Mutating a nanobody against a Pseudoalteromonas sulfotransferase family protein

The target is a sulfotransferase family protein from Pseudoalteromonas: MTKHKFLVTGLPRTGTTSLCIAALGAGYKTAHTAYTRQALDCAEFIADTPVFADYEKLYALYPEVKIVHLTRDFEQWLPSIKRLMTAMKENLLSQKGGFNDTIKRCYLETFPDFDKHFEDDGYWRDCYCKHHDRVLSFAKMNHIPIIMVNLTATDAEQTLAEFIGVTQEKVTIPHVNIGGKVTAWKWFSHPNKVESTRNGKADKDTALFSMQVRSST

The starting nanobody, numbered sequentially along its chain, is: EVQLVESGGGLVQPGGSLRLSCAASGFTVRKGLMAWFRQAPGKEREGVSGIIAGLGLEYYADSVKGRFTISSDNAKNTVYLQMNSLRPEDTAVYYCARLKLKSLSRPDAGEDDYWGKGTLVTVSS

Co-folded model of the target and the binder:
Amino acid sequence: MTKHKFLVTGLPRTGTTSLCIAALGAGYKTAHTAYTRQALDCAEFIADTPVFADYEKLYALYPEVKIVHLTRDFEQWLPSIKRLMTAMKENLLSQKGGFNDTIKRCYLETFPDFDKHFEDDGYWRDCYCKHHDRVLSFAKMNHIPIIMVNLTATDAEQTLAEFIGVTQEKVTIPHVNIGGKVTAWKWFSHPNKVESTRNGKADKDTALFSMQVRSST
Amino acid sequence: EVQLVESGGGLVQPGGSLRLSCAASGFTVRKGLMAWFRQAPGKEREGVSGIIAGLGLEYYADSVKGRFTISSDNAKNTVYLQMNSLRPEDTAVYYCARLKLKSLSRPDAGEDDYWGKGTLVTVSS
């Protein structure tokens, strides 16, 4: 089986955690968020930050990538993204917020002026559709293999398995609810889980996509 | 028929260790969602740890992360819970369970939940 690098380009709240858990189960090194060049290089599946904002730059670094584009029904996505952005608002907008510069940039580029437009459903629909159309157009123009996956569709696991070249039994997109809690990436342990770096002393690459910066280590 | 038999409970001093075992029959442990739950007197049953051995995935509740380790032995069709650094608040009846593995694309797929009879763990001097 030929290994590939996959970019999971779905917006936040389209099921990136569930997809990453499936990728771990299928035997792929997987990062749900990546903040260092080393994490980008190591992972075979990369999702969420910075992917949803920076997939074009990631393609420039890794021309061999394939795209798994997550979709979700807008009426289900809207309340979920609004809850997330409410919870993240202070960290995104405050200079003293706890988020790193990569998270802030990715969210603010994707949802510009979200606080001013928060109660405008048309604003959120435009953000969703613009991102969706840009990903599809980018993949088409560059002949990048791409699949669209709605994780609630009956054939989602089969469709993903065919695209990544594994048997369907190796791809399970789980909704694991142990003890009444929602599945969270940080609670899972797996040997192929690639850690993102947020506050470590490891190389914090502020020029994450610079062509002049090479990872030698 | 599906059966789950827990063993390894007992009395242990604070700071001690125990290893619980859950021997399964009637299904393959590797392919299921196996979990440990516990219930202390007067409290609601709570999830402790879980494993989907076929996917290599493990889950731990915050209260036990770093102290407890779940594992499986596919050849013996058995799931283990290694409990280290035990505290008096870990005192409970521990239950092994095979839970219905829900898929986002097939929410009703799978078999019913199955539970063992439980094994008592007492952490006391």
């Amino acid at each position: 089986m030929t290994k590939h690098k996959f970019l999971v380009t779905g917006l936040p709240r389209t099921g990136t955690t569930s997809l990453c858990i499936a990728a771990l189960g299928a035997g792929y090194k997987t990062a749900h968020t990546a903040y260092t060049r080393q994490a980008l290089d190591c992972a075979e599946f990369i999702a969420d930050t910075p992917v949803f904002a920076d997939y074009e730059k990631l393609y420039a670094l890794y021309p061999e990538v394939k795209i798994v584009h997550l979709t979700r029904d807008f009426e289900q996505w809207l309340p979920s993204i609004k809850r997330l952005m409410t919870a993240m608002k202070e960290n995104l907008l405050s200079q003293k917020g706890g988020f790193n510069d990569t998270i802030k940039r990715c969210y603010l580029e994707t949802f510009p002026d979200f606080d001013k437009h928060f109660e405008d459903d048309g604003y959120w629909r435009d953000c969703y559709c613009k991102h969706h159309d840009r990903v599809l157009s980018f993949a088409k123009m560059n002949h990048i293999p791409i699949i669209m996956v709605n994780l609630t569709a009956t054939d989602a696991e089969q469709t993903l398995a065919e695209f990544i070249g594994v048997t369907q039994e190796k791809v399970t997109i789980p909704h694991v609810n142990i003890g009444g809690k929602v599945t969270a990436w940080k609670w899972f342990s797996h040997p192929n889980k690639v850690e993102s770096t947020r506050n470590g002393k490891a190389d914090k690459d502020t020029a994450l996509f610079s062509m002049q910066v090479r990872s030698s280590t | 028929e599906v059966q789950l038999v827990e063993s390894g409970g007992g009395l242990v001093q604070p700071g001690g260790s125990l290893r619980l075992s859950c021997a399964a029959s009637g299904f393959t442990v590797r392919k299921g969602l196996m979990a440990w739950f516990r219930q202390a007197p007067g409290k609601e049953r709570e999830g402790v740890s879980g494993i989907i051995a076929g996917l290599g995935l493990e889950y731990y509740a915050d209260s036990v992360k770093g102290r407890f380790t779940i594992s499986s032995d596919n050849a013996k069709n058995t799931v283990y819970l290694q409990m280290n650094s035990l505290r008096p608040e870990d005192t409970a009846v521990y239950y092994c369970a095979r839970l219905k593995l829900k898929s986002l694309s097939r929410p009703d797929a799978g078999e019913d939940d199955y539970w063992g009879k439980g094994t008592l763990v007492t952490v006391s001097s």

Every structure and outcome here is a computed prediction, and nothing has been measured.

1. The G54K variant is set against the starting design, and its predicted binding is superior. The start cannot be placed reliably on the target, whereas this variant can. Yet the new CDR2 lysine makes no lasting contact, so the contacts don't explain the gain. G54K is carried forward into the template, the best design so far and the base for further mutations.

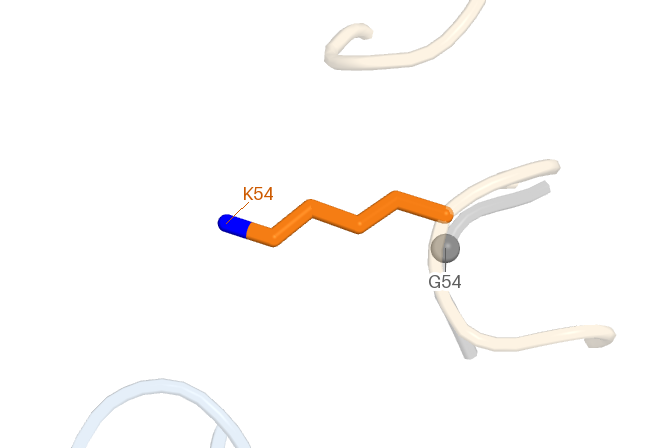
G54K is shown with the old residue gray and the new orange; target residues, blue in close-ups, are too distant to appear here. The close-ups each come from a single predicted structure, whose polar contacts are dashed; the text counts only contacts that most of the models share.

2. Bottom line on E58Q: predicted binding is about the same. Both glutamate and glutamine at this CDR2 position form a backbone-to-backbone hydrogen bond with target S189. That bond doesn't involve the side chain, which may be why losing the charge matters little. Binder S105 also gains a backbone hydrogen bond with target L151, but the template stays as it is.

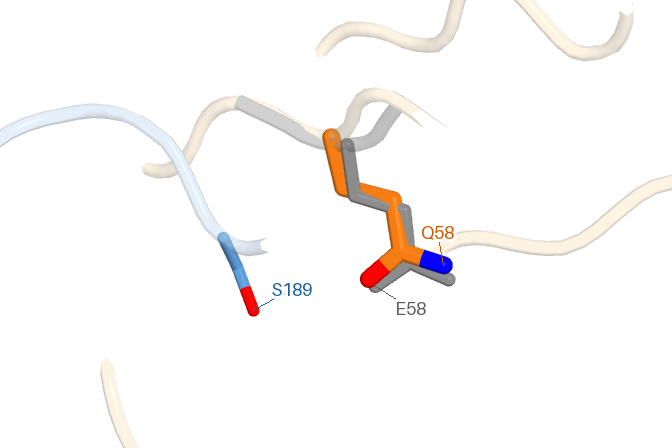
E58Q is shown beside target S189.

3. If S103D+R106L is engineered into the template, the target is predicted to find it a far looser partner. In the template's CDR3, S103 grazes target E157 and I173, while R106 has no consistent contact. The variant has no dependable pose. An aspartate near E157 could bring negative charges together, though the loss of the arginine may also contribute.

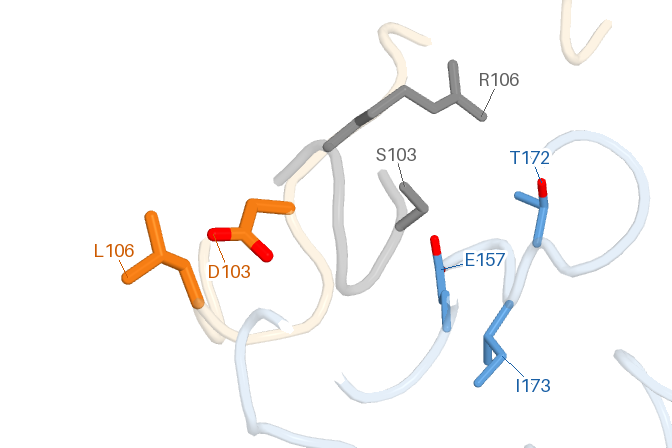
S103D+R106L is overlaid on the template's pose, with target E157, T172 and I173.

4. Set against the template, S103D+L104I shows far inferior predicted binding. Binder L104 rests against target L151, a hydrophobic pairing between CDR3 and a target loop, and the variant can no longer be placed with confidence. Isoleucine branches closer to the backbone and might fit L151 less well, but S103D is present again and could account for the loss.

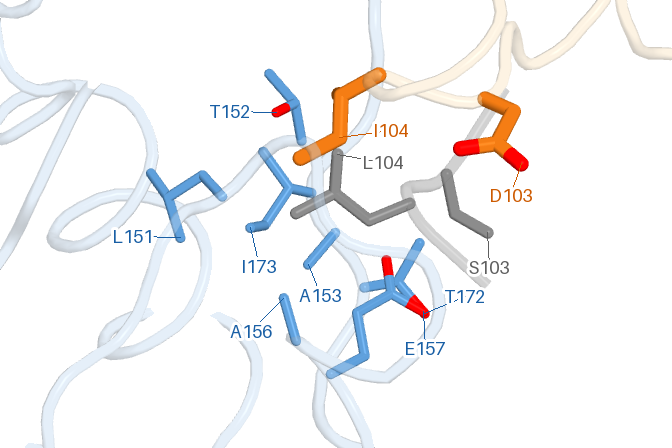
S103D+L104I is overlaid on the template's pose, with target residues including L151, E157 and I173.

5. Bottom line on L33D+L55Y: much poorer predicted binding. L33 in CDR1 lightly brushes target V176 and I178. L55 in CDR2 sits against G25 in a target helix, and its backbone hydrogen bonds to target H190. The variant's placement is uncertain. Aspartate may be unwelcome beside hydrophobic side chains, or tyrosine too bulky against the helix; the pair doesn't separate these possibilities.

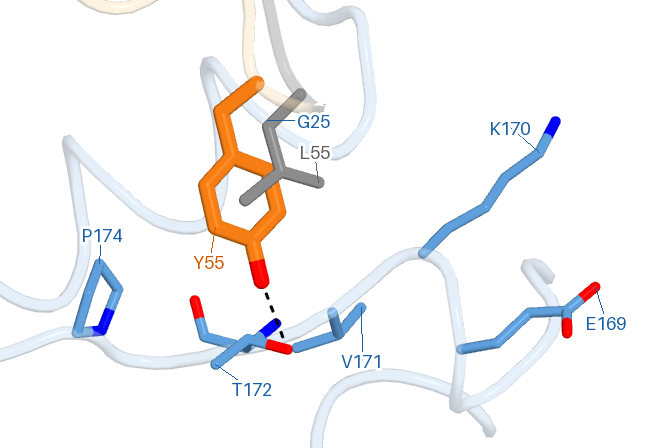
L55Y is shown with target residues including G25, E169, T172 and P174.

6. With K102R+S105G built in, the nanobody is expected to be a looser partner. In CDR3, K102 pairs its backbone with that of target H175, and S105 skims target T154 and E157. No reliable pose remains after the mutations. Arginine keeps the charge and could in principle keep the backbone bond, while glycine may make the loop too flexible, but neither is tested alone.

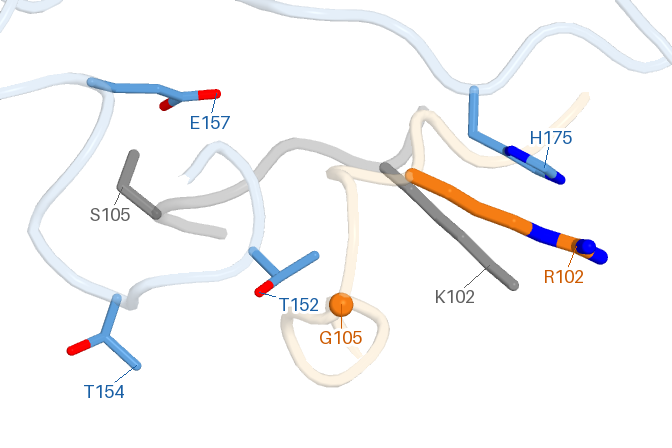
K102R+S105G is overlaid on the template's pose, with target T152, T154, E157 and H175.

7. The S103D+S105R variant is compared with the template, and its computed binding is inferior. Both serines lie at the edge of target E157, and replacing them leaves the pose unresolved. The loss is smaller than in the earlier S103D variants, perhaps because arginine offsets some negative charge. The aspartate is the common suspect, although it always comes with another mutation.

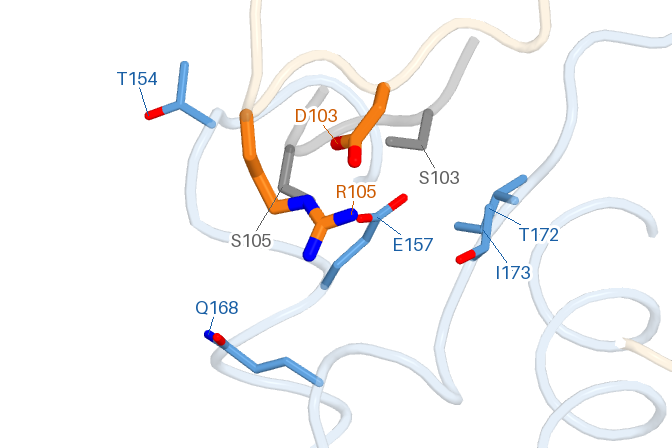
S103D+S105R is overlaid on the template's pose, with target residues including T154, E157 and I173.

8. Bottom line on E58K+D112A: predicted binding is essentially unaffected. K58 keeps the backbone pairing with target S189 and adds a further hydrogen bond from its backbone to that residue. Position 112 in CDR3 has no stable contact either way. The pose shifts, however: binder L104 trades target L151 for V176, binder Y59 leaves target I178, and binder K102 loses its bond to target H175. Gains and losses may roughly cancel, and neither mutation is kept.

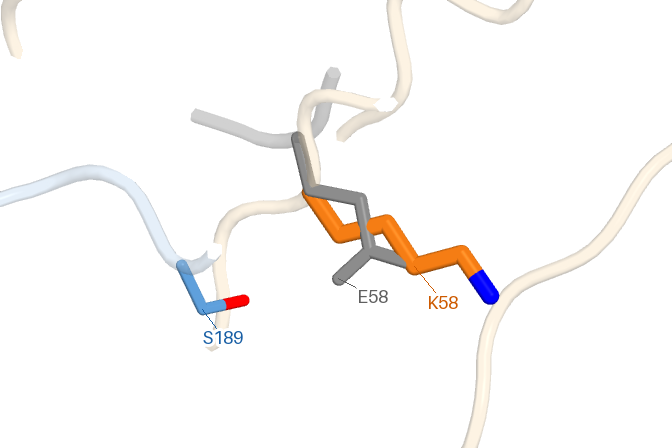
E58K is shown beside target S189.

9. If G50S+Y59W goes into the template, the prediction is a much looser partner. In CDR2, Y59 lies against target I178 and W187, and G50 just reaches the same isoleucine. The variant has no trustworthy placement. Both mutations add bulk around I178, so crowding of this hydrophobic patch by either or both is a plausible cause.

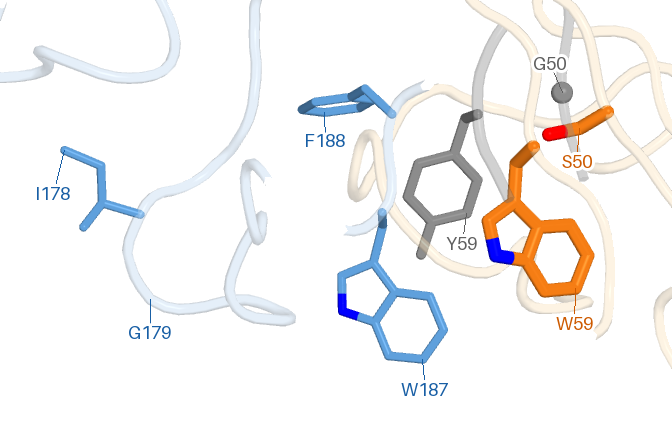
G50S+Y59W is shown with target I178, G179, W187 and F188.

10. Set against the template, L57Y has inferior predicted binding. This CDR2 leucine nestles among target I21, F188 and H190, where a helix and a loop come together. With tyrosine there, the pose becomes uncertain. Here the loss belongs to a single mutation, and it suggests that the site suits a compact aliphatic side chain better than a longer ring with a polar tip.

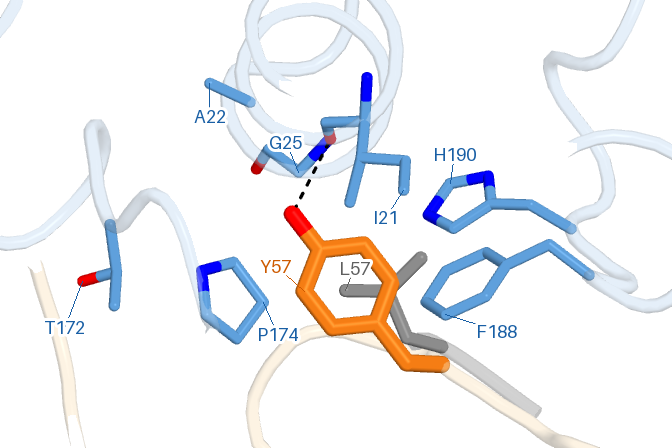
L57Y is shown with target residues including I21, G25, F188 and H190.

11. Bottom line on I52G+R106A: far poorer predicted binding. Neither I52 in CDR2 nor R106 in CDR3 touches the target consistently, yet the variant lacks a convincing pose. The contacts don't explain this. One possibility is that replacing isoleucine with glycine removes internal support for the shape of CDR2.

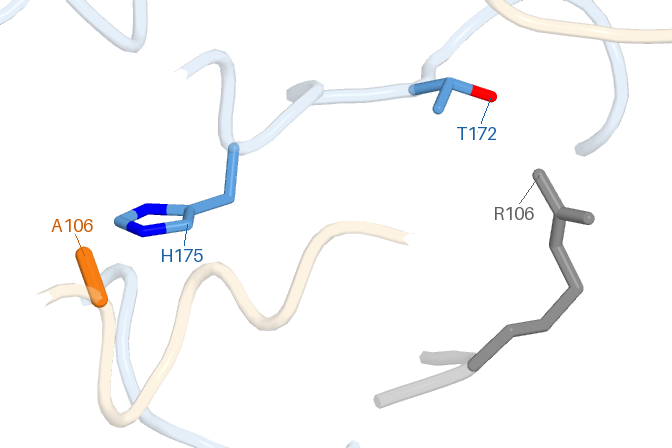
R106A is overlaid on the template's pose, with target T172 and H175.

12. Given L55Q+R106S, the nanobody is predicted to become a far looser partner. The template's L55 covers target G25, while R106 has no regular partner, and the variant cannot be positioned reliably. Glycine leaves a helix surface exposed for a nonpolar side chain to cover, a job that polar glutamine may do poorly. A contribution from R106S can't be excluded.

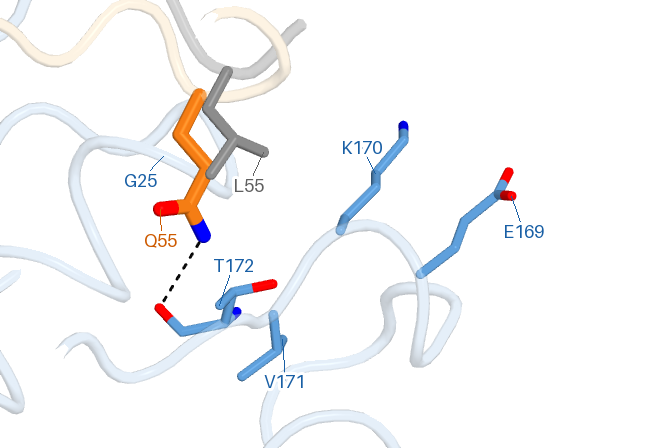
L55Q is shown with target G25, E169, K170, V171 and T172.

13. The L55I+E58R variant is set against the template, and its predicted binding is superior. I55 preserves the contact with target G25 and the backbone hydrogen bond to H190, and R58 preserves the backbone pairing with target S189. Binder S105 gains a backbone bond with target L151, although that also appeared with E58Q without benefit. Isoleucine may fit the helix better, but neither mutation can take the credit alone. Both join G54K in the template.

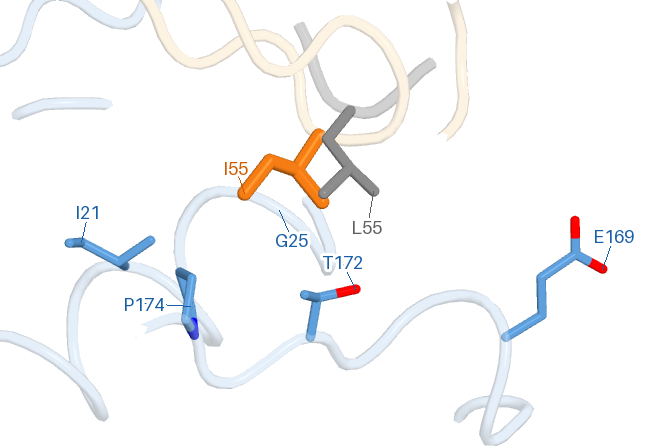
L55I is shown with target I21, G25, E169, T172 and P174.

14. Bottom line on R58K: predicted binding is about level with the new template. Lysine retains the positive charge and the backbone bond with target S189, again suggesting a position that works mainly through its main chain. Elsewhere, binder S103 gains a hydrogen bond to target E157 with no clear payoff. The template keeps R58.

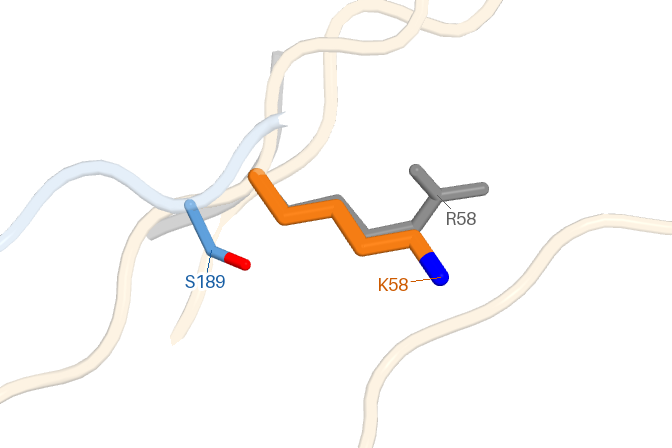
R58K is shown beside target S189.

15. If G56R+Y59I is engineered in, the target is predicted to find the nanobody a far tighter partner. G56 only skirted target S189, H190 and P191, whereas R56 leans on P191. I59 keeps the tyrosine's contacts with target I178 and W187 and adds F188. The binder's framework joins in too: A61 meets target W187, and D62 lies against target K186 and forms a salt bridge with it. A smaller hydrophobic residue at 59 may let this stretch settle closer, though the two CDR2 mutations are not tested separately. Both enter the template.

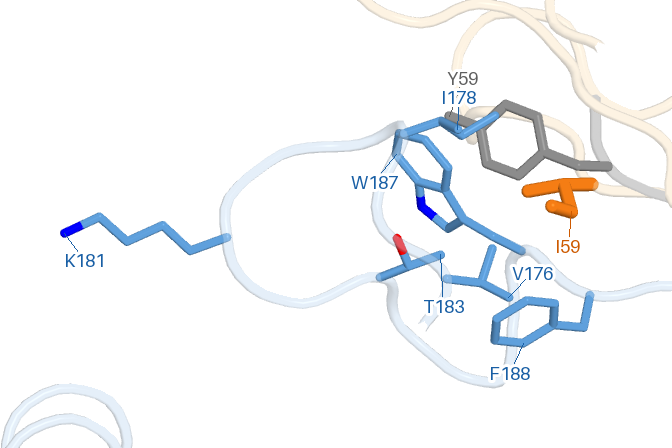
Y59I is shown with target residues including I178, W187 and F188.

16. Set against this template, R106M+P107E has indistinguishable predicted binding. In CDR3, M106 reaches target T172 where arginine had no persistent contact, and position 107 remains unengaged. Meanwhile, binder L104 loses its contact with target H175, and binder S105 its backbone bond with target L151. The new packing may merely compensate for these losses, and the template is unchanged.

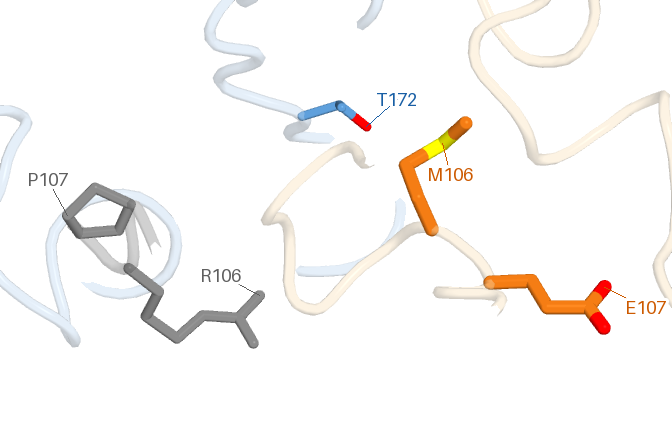
R106M+P107E is shown near target T172, with the template overlaid on the variant's pose.

The best design overall is variant 15, which carries G54K+L55I+G56R+E58R+Y59I and has a confidently modelled interface. It is predicted to bind far better than the start, and its sequence is: EVQLVESGGGLVQPGGSLRLSCAASGFTVRKGLMAWFRQAPGKEREGVSGIIAKIRLRIYADSVKGRFTISSDNAKNTVYLQMNSLRPEDTAVYYCARLKLKSLSRPDAGEDDYWGKGTLVTVSS

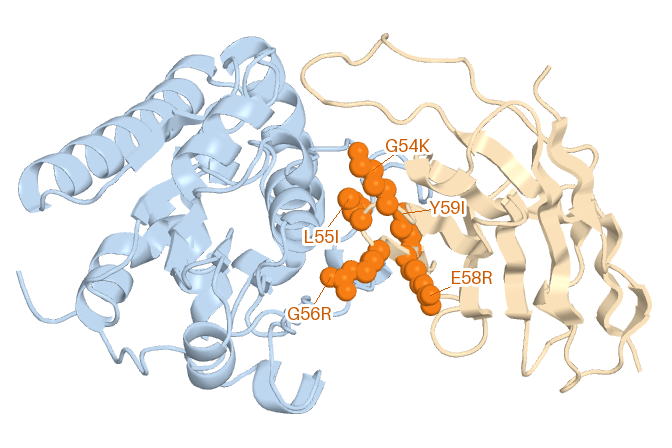
The whole final complex is shown with the target pale blue, the binder pale orange and the side chains that differ from the start as orange spheres.

So what does this target want from a binder? The predictions favor an interface centered on CDR2, with medium-sized aliphatic side chains: I55 against target G25, L57 against target F188 and H190, and I59 against target I178, W187 and F188. Binder R56 adds packing against target P191, and K54 is favored over glycine for reasons the contacts don't reveal. From the framework, F37 and A61 cover target I178 and W187 respectively, and acidic D62 complements target K186. Binder K65 bonds to the backbone of K186, though it sits near the like charge of target K193.

The predictions also favor backbone pairing, with binder R58 and Y60 matched to target S189 and W187, and binder K102 and S105 to target H175 and L151. Position 58 accepts several long polar or charged side chains, while hydrophobic L104 supports the CDR3 contact against target L151 and H175.

The clearest thing to avoid is tyrosine at binder position 57. On the weaker evidence of paired mutations, the predictions also disfavor aspartate at 103 near target E157, tyrosine or glutamine at 55, extra bulk at 50 and 59, and glycine at 52 or 105.